User: The target is a putative oxidoreductase from Pseudomonadota, possibly just one domain of it.

Target sequence: MSDYQMFEVQVSQVEPLTEQVKRFTLVATDGKPLPAFTGGSHVIVQMSDGDNQYSNAYSLLSSPHDTSCYQIAVRLEENSRGGSRFLHQQVKVGDRLNDFNA

Starting binder sequence: MSMRVMPVDLKKLRKELIKFLGEEGYKKMVEEAKKAFEEKGYIAVELSLEGEARVVEDPDAEVPPELSVEDNANISALKSYLRKKAQQ

Backbone model:
């Protein structure tokens, strides 16, 4: 098995796309570039609030050459549990892009 | 709250799992995952460090509809493997 590596991120933007789908912009917490990716890429997003842990895979929407952020689309359905519900209900972070440009 | 990400190439992961489980073991895992999804509506795979896979009960597991049953099973197996490896 390859050497898989986790990178710490935070949500810099949350953008509703439809009633059920939100786009999340993720940036490295240290402000450094995230790994470049090539076609067919997905990302495993590991989430923890101290008591609960979730780990889900989402398609990467951002350009594979844009290493400043990852963008994912997350669908919430009425029967959704775990990570997708956590992202929709617990993560409502405002615009953080100005912090990285300062 | 904390969040971590790990990019995954699904084609590479498939090749790695075929090598890790062998072709027969990989096919059995995918067949069991398809049956579990049809019967229960979720896919959860436990992967041993010794190269064995089994489908397990996890009614909270999400199954993104844009991914095939095979890809969902492979991602679940990878997550199980990494969790066990971190416990060594």
């Amino acid at each position: 098995m390859s050497d898989y590596q986790m990178f710490e991120v935070q949500v810099s933007q949350v953008e509703p796309l439809t009633e059920q789908v939100k786009r999340f912009t993720l940036v490295a917490t240290d402000g450094k570039p995230l790994p470049a990716f090539t076609g067919g890429s997905h990302v495993i997003v590991q989430m923890s609030d101290g008591d609960n842990q979730y780990s889900n895979a989402y398609s990467l929407l951002s350009s594979p050459h844009d290493t400043s952020c990852y963008q994912i689309a997350v669908r919430l359905e009425e029967n959704s549990r775990g990570g997708s519900r956590f992202l929709h209900q617990q993560v409502k972070v405002g615009d953080r892009l100005n912090d990285f440009n300062a | 709250m904390s969040m971590r990400v790990m990019p995954v190439d699904l084609k590479k992961l498939r090749k790695e799992l075929i090598k890790f489980l062998g072709e027969e073991g990989y096919k059995k895992m995918v067949e069991e995952a398809k049956k579990a999804f049809e019967e229960k509506g979720y896919i959860a795979v436990e992967l041993s460090l010794e190269g064995e896979a089994r489908v397990v009960e996890d009614p909270d597991a999400e199954v993104p509809p844009e991914l095939s049953v095979e890809d969902n099973a492979n991602i679940s197996a990878l997550k199980s493997y990494l969790r066990k490896k971190a416990q060594q």

Model: All the structures and outcomes discussed here are computed, not measured.

User: How would you describe the impact of the binder edits Val5Thr and Leu78Phe on binding?

Model: Negligible, most likely, so the starting design remains the running best. In the binder's first strand, Thr5 keeps valine's backbone pairing with target Phe7 and its contacts with target Val9 and Tyr70, trading target Val43 for a hydrogen bond to the backbone of target Ile44. Phe78, in the third helix, reaches target Met1 and Ile44 as well as Tyr4. Similar shape may explain why threonine is tolerated.

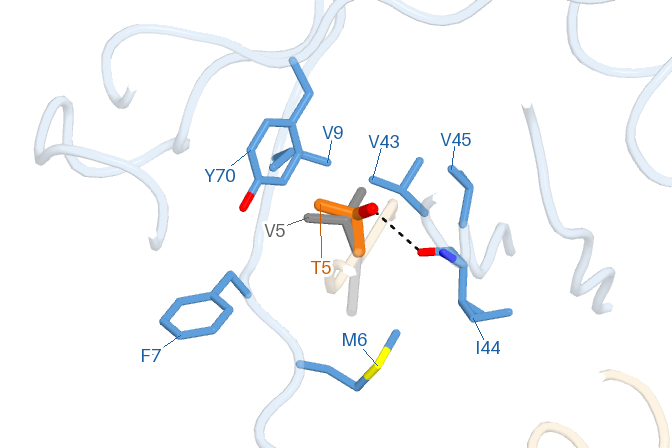
Val5Thr near target Phe7, Val9, Val43, Ile44 and Tyr70, with the old side chain gray, the new one orange and target residues blue. Throughout, dashed lines are the polar contacts of just the one model drawn; the discussion ignores those that don't recur across predictions.

User: Label the Leu13Val and Glu66Phe design as gain, loss, or neutral for binding.

Model: Neutral, by prediction, and neither edit is kept. Leu13, in the first helix, only grazes target Met1 and Tyr4, and valine grazes just Tyr4. Loop position 66 exchanges a glancing contact with target Ser59 for one with target Arg75. Neither position seems to have much to lose.

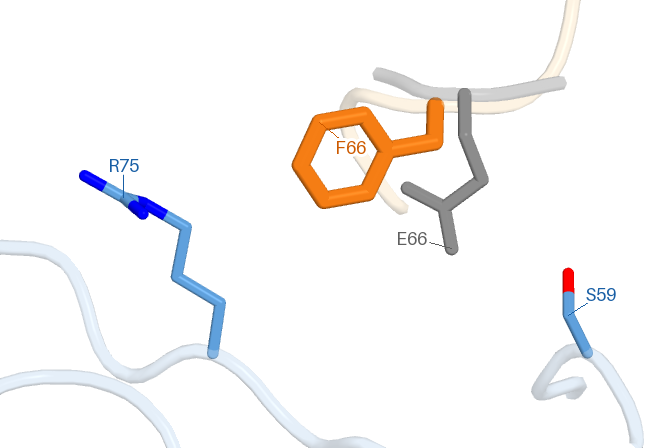
Glu66Phe with target Ser59 and Arg75.

User: Does a design with Val5Leu and Glu62Lys retain, exceed, or fall short of the running best's binding?

Model: It is predicted to fall short, so both edits are dropped. Leu5 adds side-chain contact with target Phe7 and Leu26. However, loop residue Glu62 hydrogen-bonds to target Asn56 and Ser84 and lies against target Arg81, whereas lysine merely brushes that arginine. Losing those bonds and placing two positive charges together could explain the decline, though leucine may contribute.

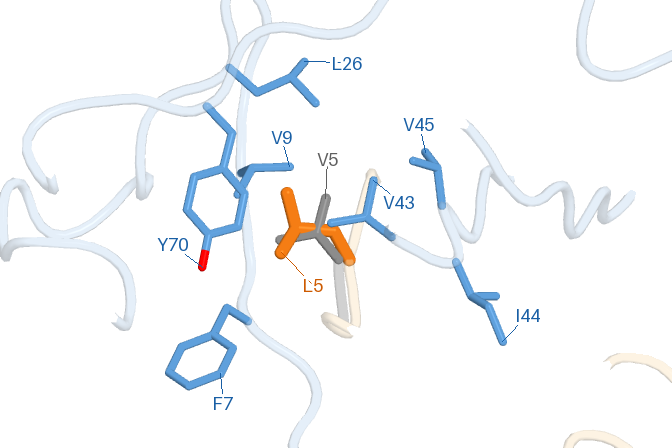
Val5Leu among target Phe7, Val9, Leu26, Val43 and Tyr70.

User: If the running best acquires Met3Asn and Glu62Asn, which way would binding move?

Model: Downward, most likely, and the running best stands. Asn3 preserves the strand's backbone bond to target Val9 but gives up methionine's hydrophobic contacts with target Val11 and Met47. Asn62 still touches target Asn56 and Arg81 but lacks glutamate's hydrogen bonds. Binder Ser2 also loses its pairing with target Ser48. Either edit could be responsible.

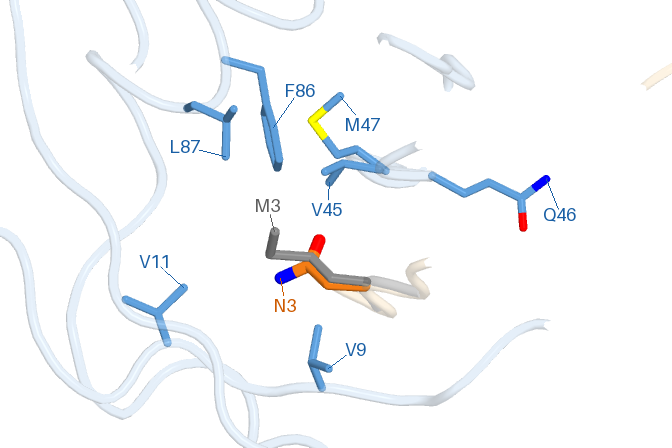
Met3Asn near target Val9, Val11 and Met47.

User: What impact would Leu17Val, Glu66Arg and Tyr81Lys have?

Model: Strongly negative, most likely, and none is kept. This design cannot be placed on the target with confidence, so its contacts are unknown. Beforehand, Leu17 in the first helix and Tyr81 in the third both rest against target Met1, while Glu66 hardly reaches the target. A shorter side chain and a charged one might spoil the hydrophobic setting for that methionine.

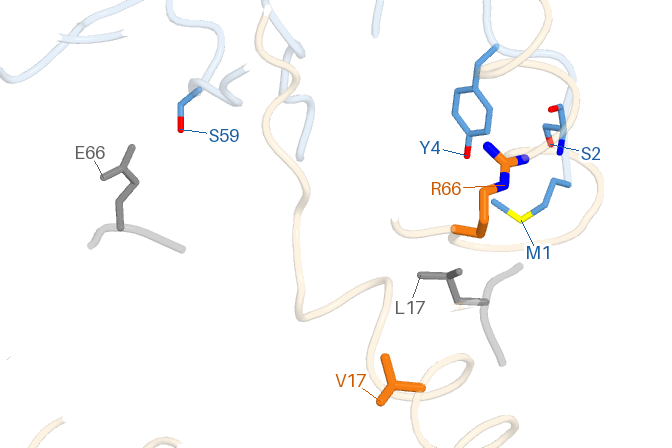
Glu66Arg and Leu17Val laid onto the earlier design's pose, with target Met1, Ser2, Tyr4 and Ser59.

User: Is Met1Phe with Arg4Ser a gain, a loss, or neutral?

Model: Neutral in the prediction, leaving the running best unchanged. At the binder's tip, Phe1 keeps methionine's contacts with target Phe86 and Val91 and adds target Asp49. Ser4 loses arginine's side-chain contacts with target Phe7, Glu8 and Gln46, but still touches target Met6 and pairs with the Gln46 backbone. The backbone may matter most at this strand position.

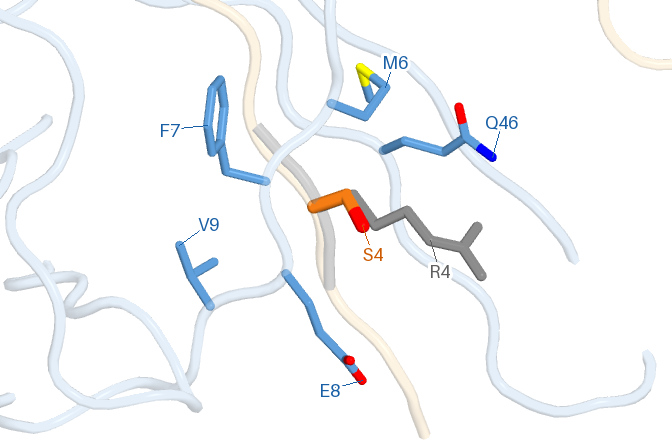
Arg4Ser beside target Met6, Phe7, Glu8 and Gln46.

User: Would Leu13Met, Tyr42Pro and Pro65Lys together retain, exceed, or fall short of the running best's binding?

Model: They are predicted to exceed it, and all three enter the running best. In a binder loop, Lys65 forms a salt bridge with target Glu77, where proline has no steady contact. Met13 only skims target Tyr4, and loop position 42 makes no lasting target contact as either residue. The charge pair is a plausible reason, but effects on the binder's own fold cannot be excluded.

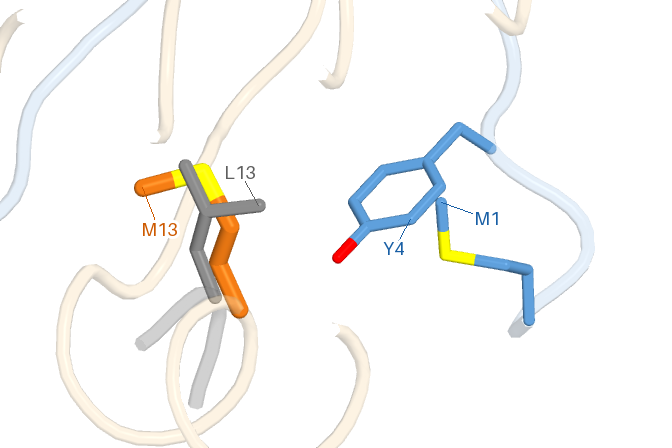
Leu13Met near target Met1 and Tyr4.

User: Suppose the running best acquires Val8Ile and Leu82Ile. Where does binding go?

Model: Probably nowhere, so neither is carried forward. Ile8 keeps the strand's backbone bond to target His42 and its contact with target Ile44, and now leans on the histidine too. In the third helix, Ile82 meets target Tyr4 just as leucine does. Binder Met6 and Ile75 lose touch with target Ile44, perhaps offsetting the added contact.

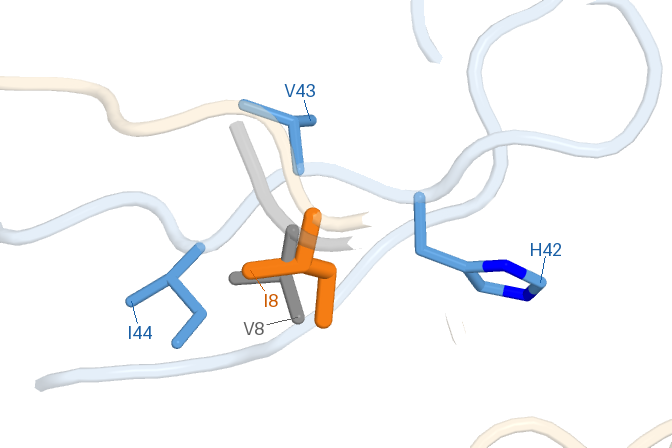
Val8Ile beside target His42, Val43 and Ile44.

User: How would you describe the impact of Val5Met, Pro7Ile and Val8His?

Model: Very negative, most likely, with no reliable bound arrangement, so all are discarded. In the running best, Val5 nestles among target Val9, Val43, Val45 and Tyr70, Pro7 meets target Pro35, and Val8 lies on target Ile44. Three larger side chains on one strand may crowd the interface and upset its backbone pairing, though no single edit can be blamed.

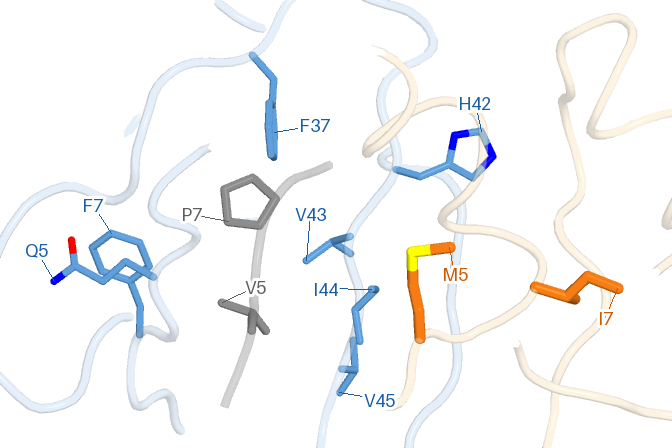
Val5Met and Pro7Ile laid onto the earlier design's pose, near target Phe7, Phe37, Val43 and Val45.

User: Label Leu10Ile with Asp60Lys as gain, loss, or neutral.

Model: Neutral, as modelled, and the running best stays. Ile10, in the first helix, preserves leucine's contact with target His42. Loop residue Asp60 has a salt bridge to target Arg81, which lysine forfeits, while binder Glu62 gains a hydrogen bond to the backbone of target Gly82. The bridge appears dispensable, or the new bond compensates.

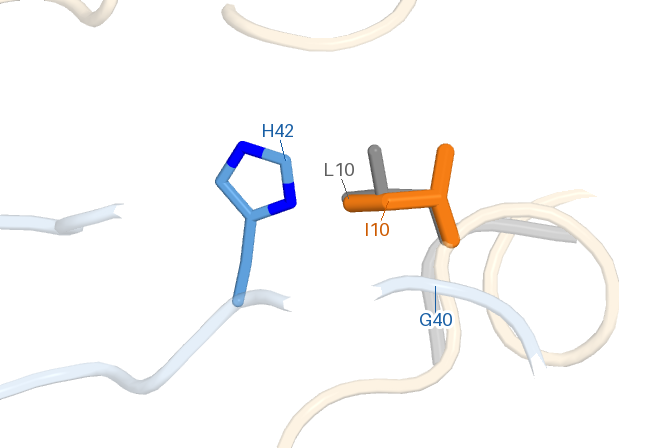
Leu10Ile near target Gly40 and His42.

User: Determine whether Met6Ala with Lys79Ser retains, exceeds, or falls short of the running best's binding.

Model: It exceeds it in the prediction, and both edits join the running best. Ala6 keeps the strand's backbone bond to target Ile44 and contact with target Met6, shedding side-chain contacts with target Tyr4, Gln5 and Ile44. In the third helix, Ser79 hydrogen-bonds to target Ser55, as lysine does, and adds bonds to target Gln46. Binder Val8 now reaches target Tyr4 and His42. Smaller side chains may let the surfaces settle closer, but the two edits share the credit.

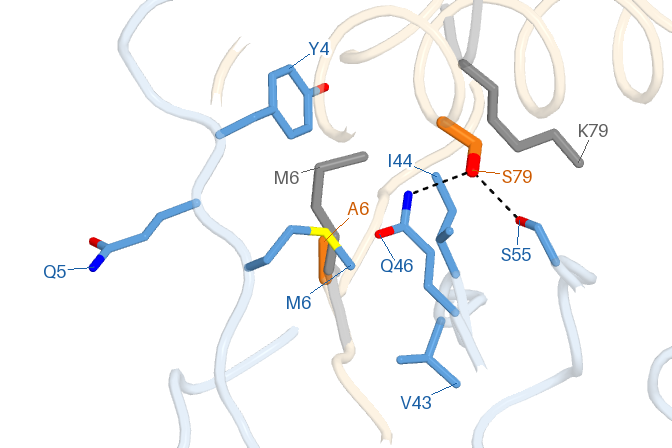
Met6Ala and Lys79Ser with target Tyr4, Met6, Ile44, Gln46 and Ser55.

User: If the running best acquires Met1Ser and Met3Leu, which direction would binding move?

Model: Upward, most likely, making this the new running best. Ser1 leaves target Phe86 and Val91 for target Asp49. Leu3 keeps the backbone bond to target Val9 and contact with target Met47, while trading target Val11 and Leu87 for side-chain contact with Val9. Leucine may fit more snugly, and serine may suit a polar neighbor, but the contacts do not clearly explain the gain.

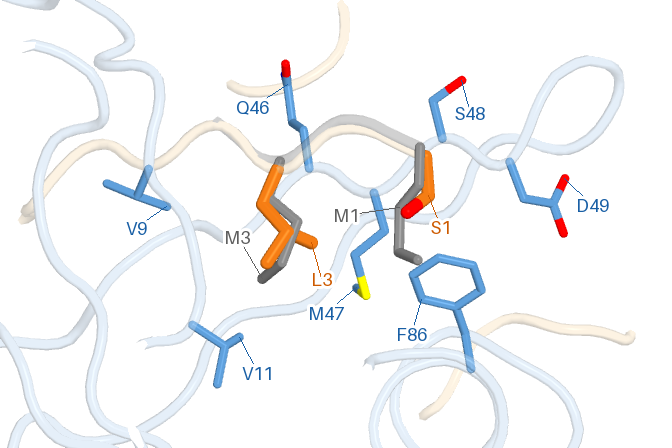
Met3Leu and Met1Ser near target Val9, Val11, Met47, Asp49 and Phe86.

User: What is the impact of Leu3Val and Glu62Gln on binding?

Model: Negative, most likely, so neither is adopted. Val3 touches the same target residues as leucine, Val9 and Met47, though it may fill the space less well. Gln62 still hydrogen-bonds to target Ser84 but switches from target Asn56 to Ser80, and binder Met13 loses a backbone hydrogen bond to target Tyr4. Another decline with Glu62 replaced suggests its carboxylate matters, though it never changes alone.

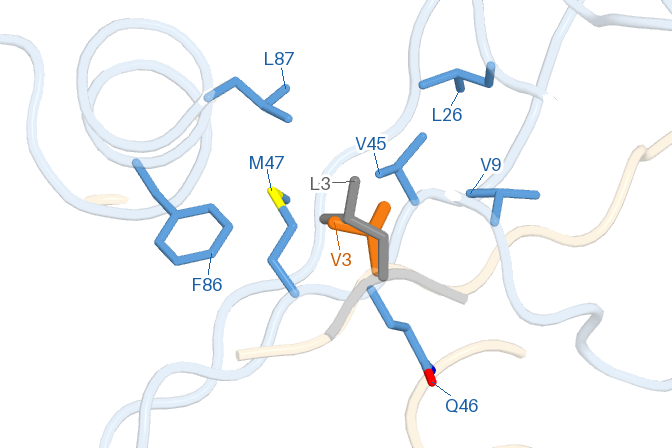
Leu3Val near target Val9, Leu26, Val45 and Met47.

User: Gain, loss, or neutral for Glu16Pro with Asp60Leu?

Model: A large predicted loss, and both are rejected. Glu16, in the first helix, hydrogen-bonds to the backbone of target Met1 and rests on target Tyr4, whereas proline scarcely reaches either. Leu60 leaves target Gly82 and only skirts target Asn52, Gln53 and Tyr54. Binder Glu62 also loses its bond to target Asn56. Proline disrupts helices and position 60 tolerates lysine, so Pro16 is the likelier cause, though leucine is not cleared.

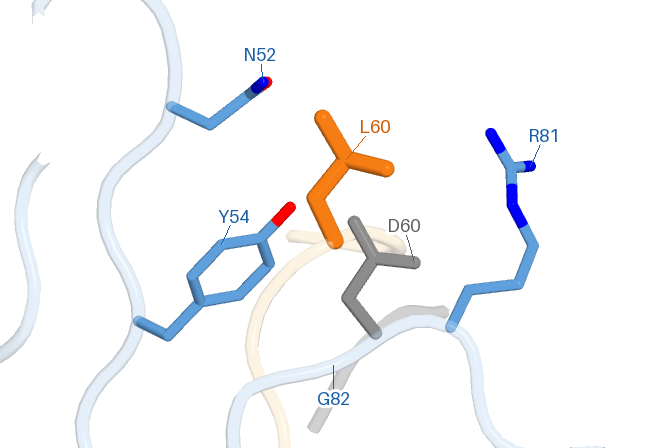
Asp60Leu near target Asn52, Tyr54, Arg81 and Gly82.

User: Does the Leu3Met, Glu66Asp and Leu78Glu design retain, exceed, or fall short of the running best's binding?

Model: It is expected to fall short, and the running best holds. Met3 regains target Val11 and Leu87 but loses side-chain contact with target Val9, and Asp66 adds a hydrogen bond to target His42. Leu78 lies against target Met1, Tyr4 and Ile44, while glutamate only brushes target Ser2 and Tyr4. A charge probably suits that hydrophobic patch poorly, although undoing Leu3 may also cost something.

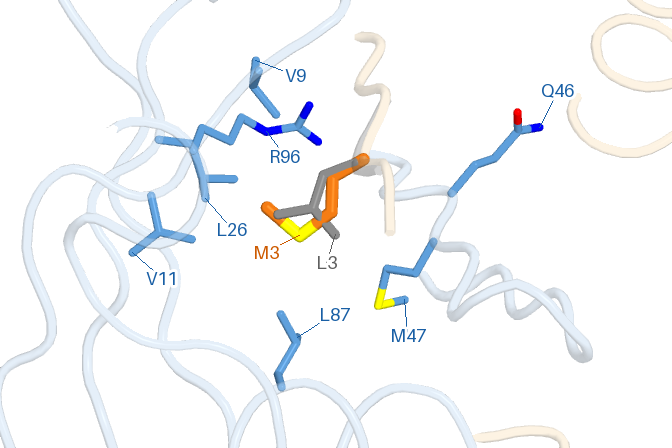
Leu3Met among target Val9, Val11, Met47 and Leu87.

User: With Ile75Ala and Tyr81Leu added to the running best, where would binding move?

Model: It probably stays flat, and neither edit is kept. Both sit in the third helix. Ala75 retains isoleucine's contact with target Ile44 but loses target Ala57, and Leu81 takes over tyrosine's contact with target Met1. A nonpolar side chain seems sufficient at 81, without an aromatic ring.

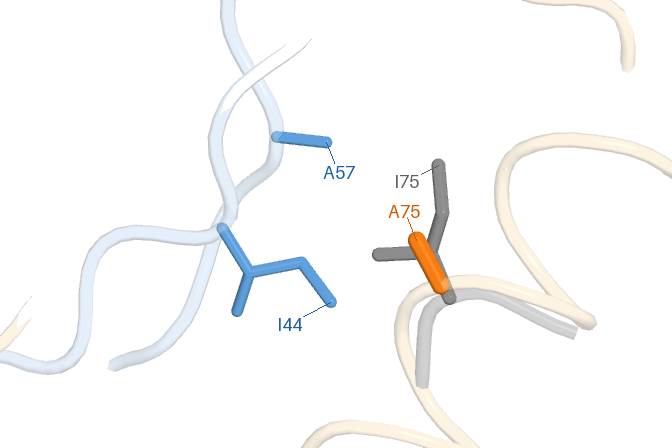
Ile75Ala beside target Ile44 and Ala57.

User: How would you describe the impact of Val5His and Leu78Lys?

Model: Sharply negative, most likely, so both are dropped. No trustworthy complex emerges, leaving only the old contacts to reason from. Val5 occupies the pocket lined by target Val9, Val43, Val45 and Tyr70, and Leu78 covers target Met1, Tyr4 and Ile44. A bulky polar ring in the pocket or a charge on that patch could each be costly.

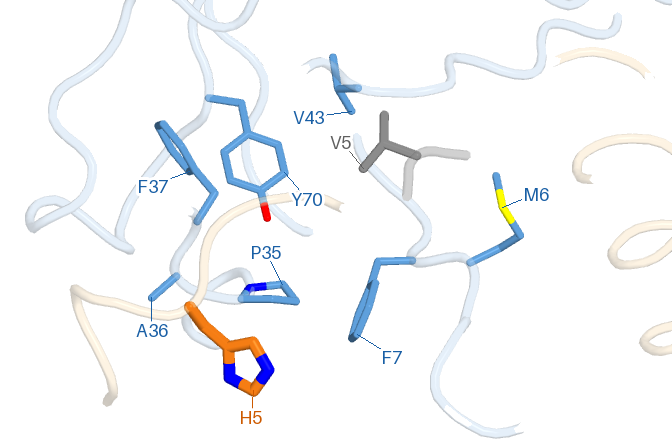
Val5His laid onto the earlier design's pose, near target Phe7, Phe37, Val43 and Tyr70.

User: Label Asp60Lys with Ile75Leu as gain, loss, or neutral.

Model: Neutral, by prediction, so the running best is unchanged. Lys60 replaces aspartate's contact with target Gly82 with only glancing ones, and binder Glu62 gains a bond to the backbone of target Gly83. Leu75 touches target Ile44 and Ala57 just as isoleucine does. Both positions appear to allow some variation.

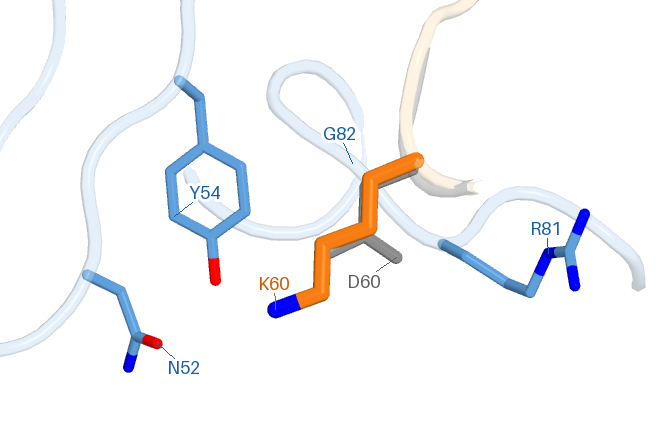
Asp60Lys near target Asn52, Tyr54, Arg81 and Gly82.

User: Which design is best overall?

Model: The one carrying Met1Ser, Met3Leu, Met6Ala, Leu13Met, Tyr42Pro, Pro65Lys and Lys79Ser. It is predicted to bind far better than the start, with a confidently modelled interface.

Its sequence: SSLRVAPVDLKKMRKELIKFLGEEGYKKMVEEAKKAFEEKGPIAVELSLEGEARVVEDPDAEVPKELSVEDNANISALSSYLRKKAQQ

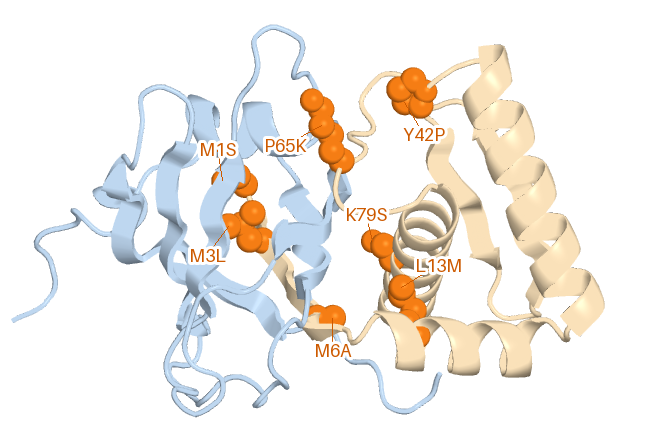
The whole final complex, with the target pale blue, the binder pale orange and side chains that differ from the start as orange spheres.

User: What does this target want from a binder?

Model: The predictions favor a strand whose positions 2 to 6 and 8 pair by backbone hydrogen bonds with two target segments, Phe7 to Val9 and His42 to Ser48. They favor a hydrophobic residue such as leucine at binder position 3, against target Val9 and Met47, and a compact branched one, valine or threonine, at 5. Alanine at 6 together with serine at 79 does well, the serine bonding to target Gln46 and Ser55.

On the binder's helices, they favor hydrophobic side chains at 17, 78, 81 and 82 around target Met1 and Tyr4. In the loop, they favor glutamate at 62, bonded to target Asn56 and Ser84. Lys65 comes with a predicted gain, but its salt bridge is not a steady feature of the final complex. Positions 1, 4, 10 and 75 look more forgiving.

The predictions argue against bulk at 5, asparagine at 3, charge at 78 or 81, proline at 16 and replacing Glu62. Each of these edits comes with others, so their individual effects remain inferences.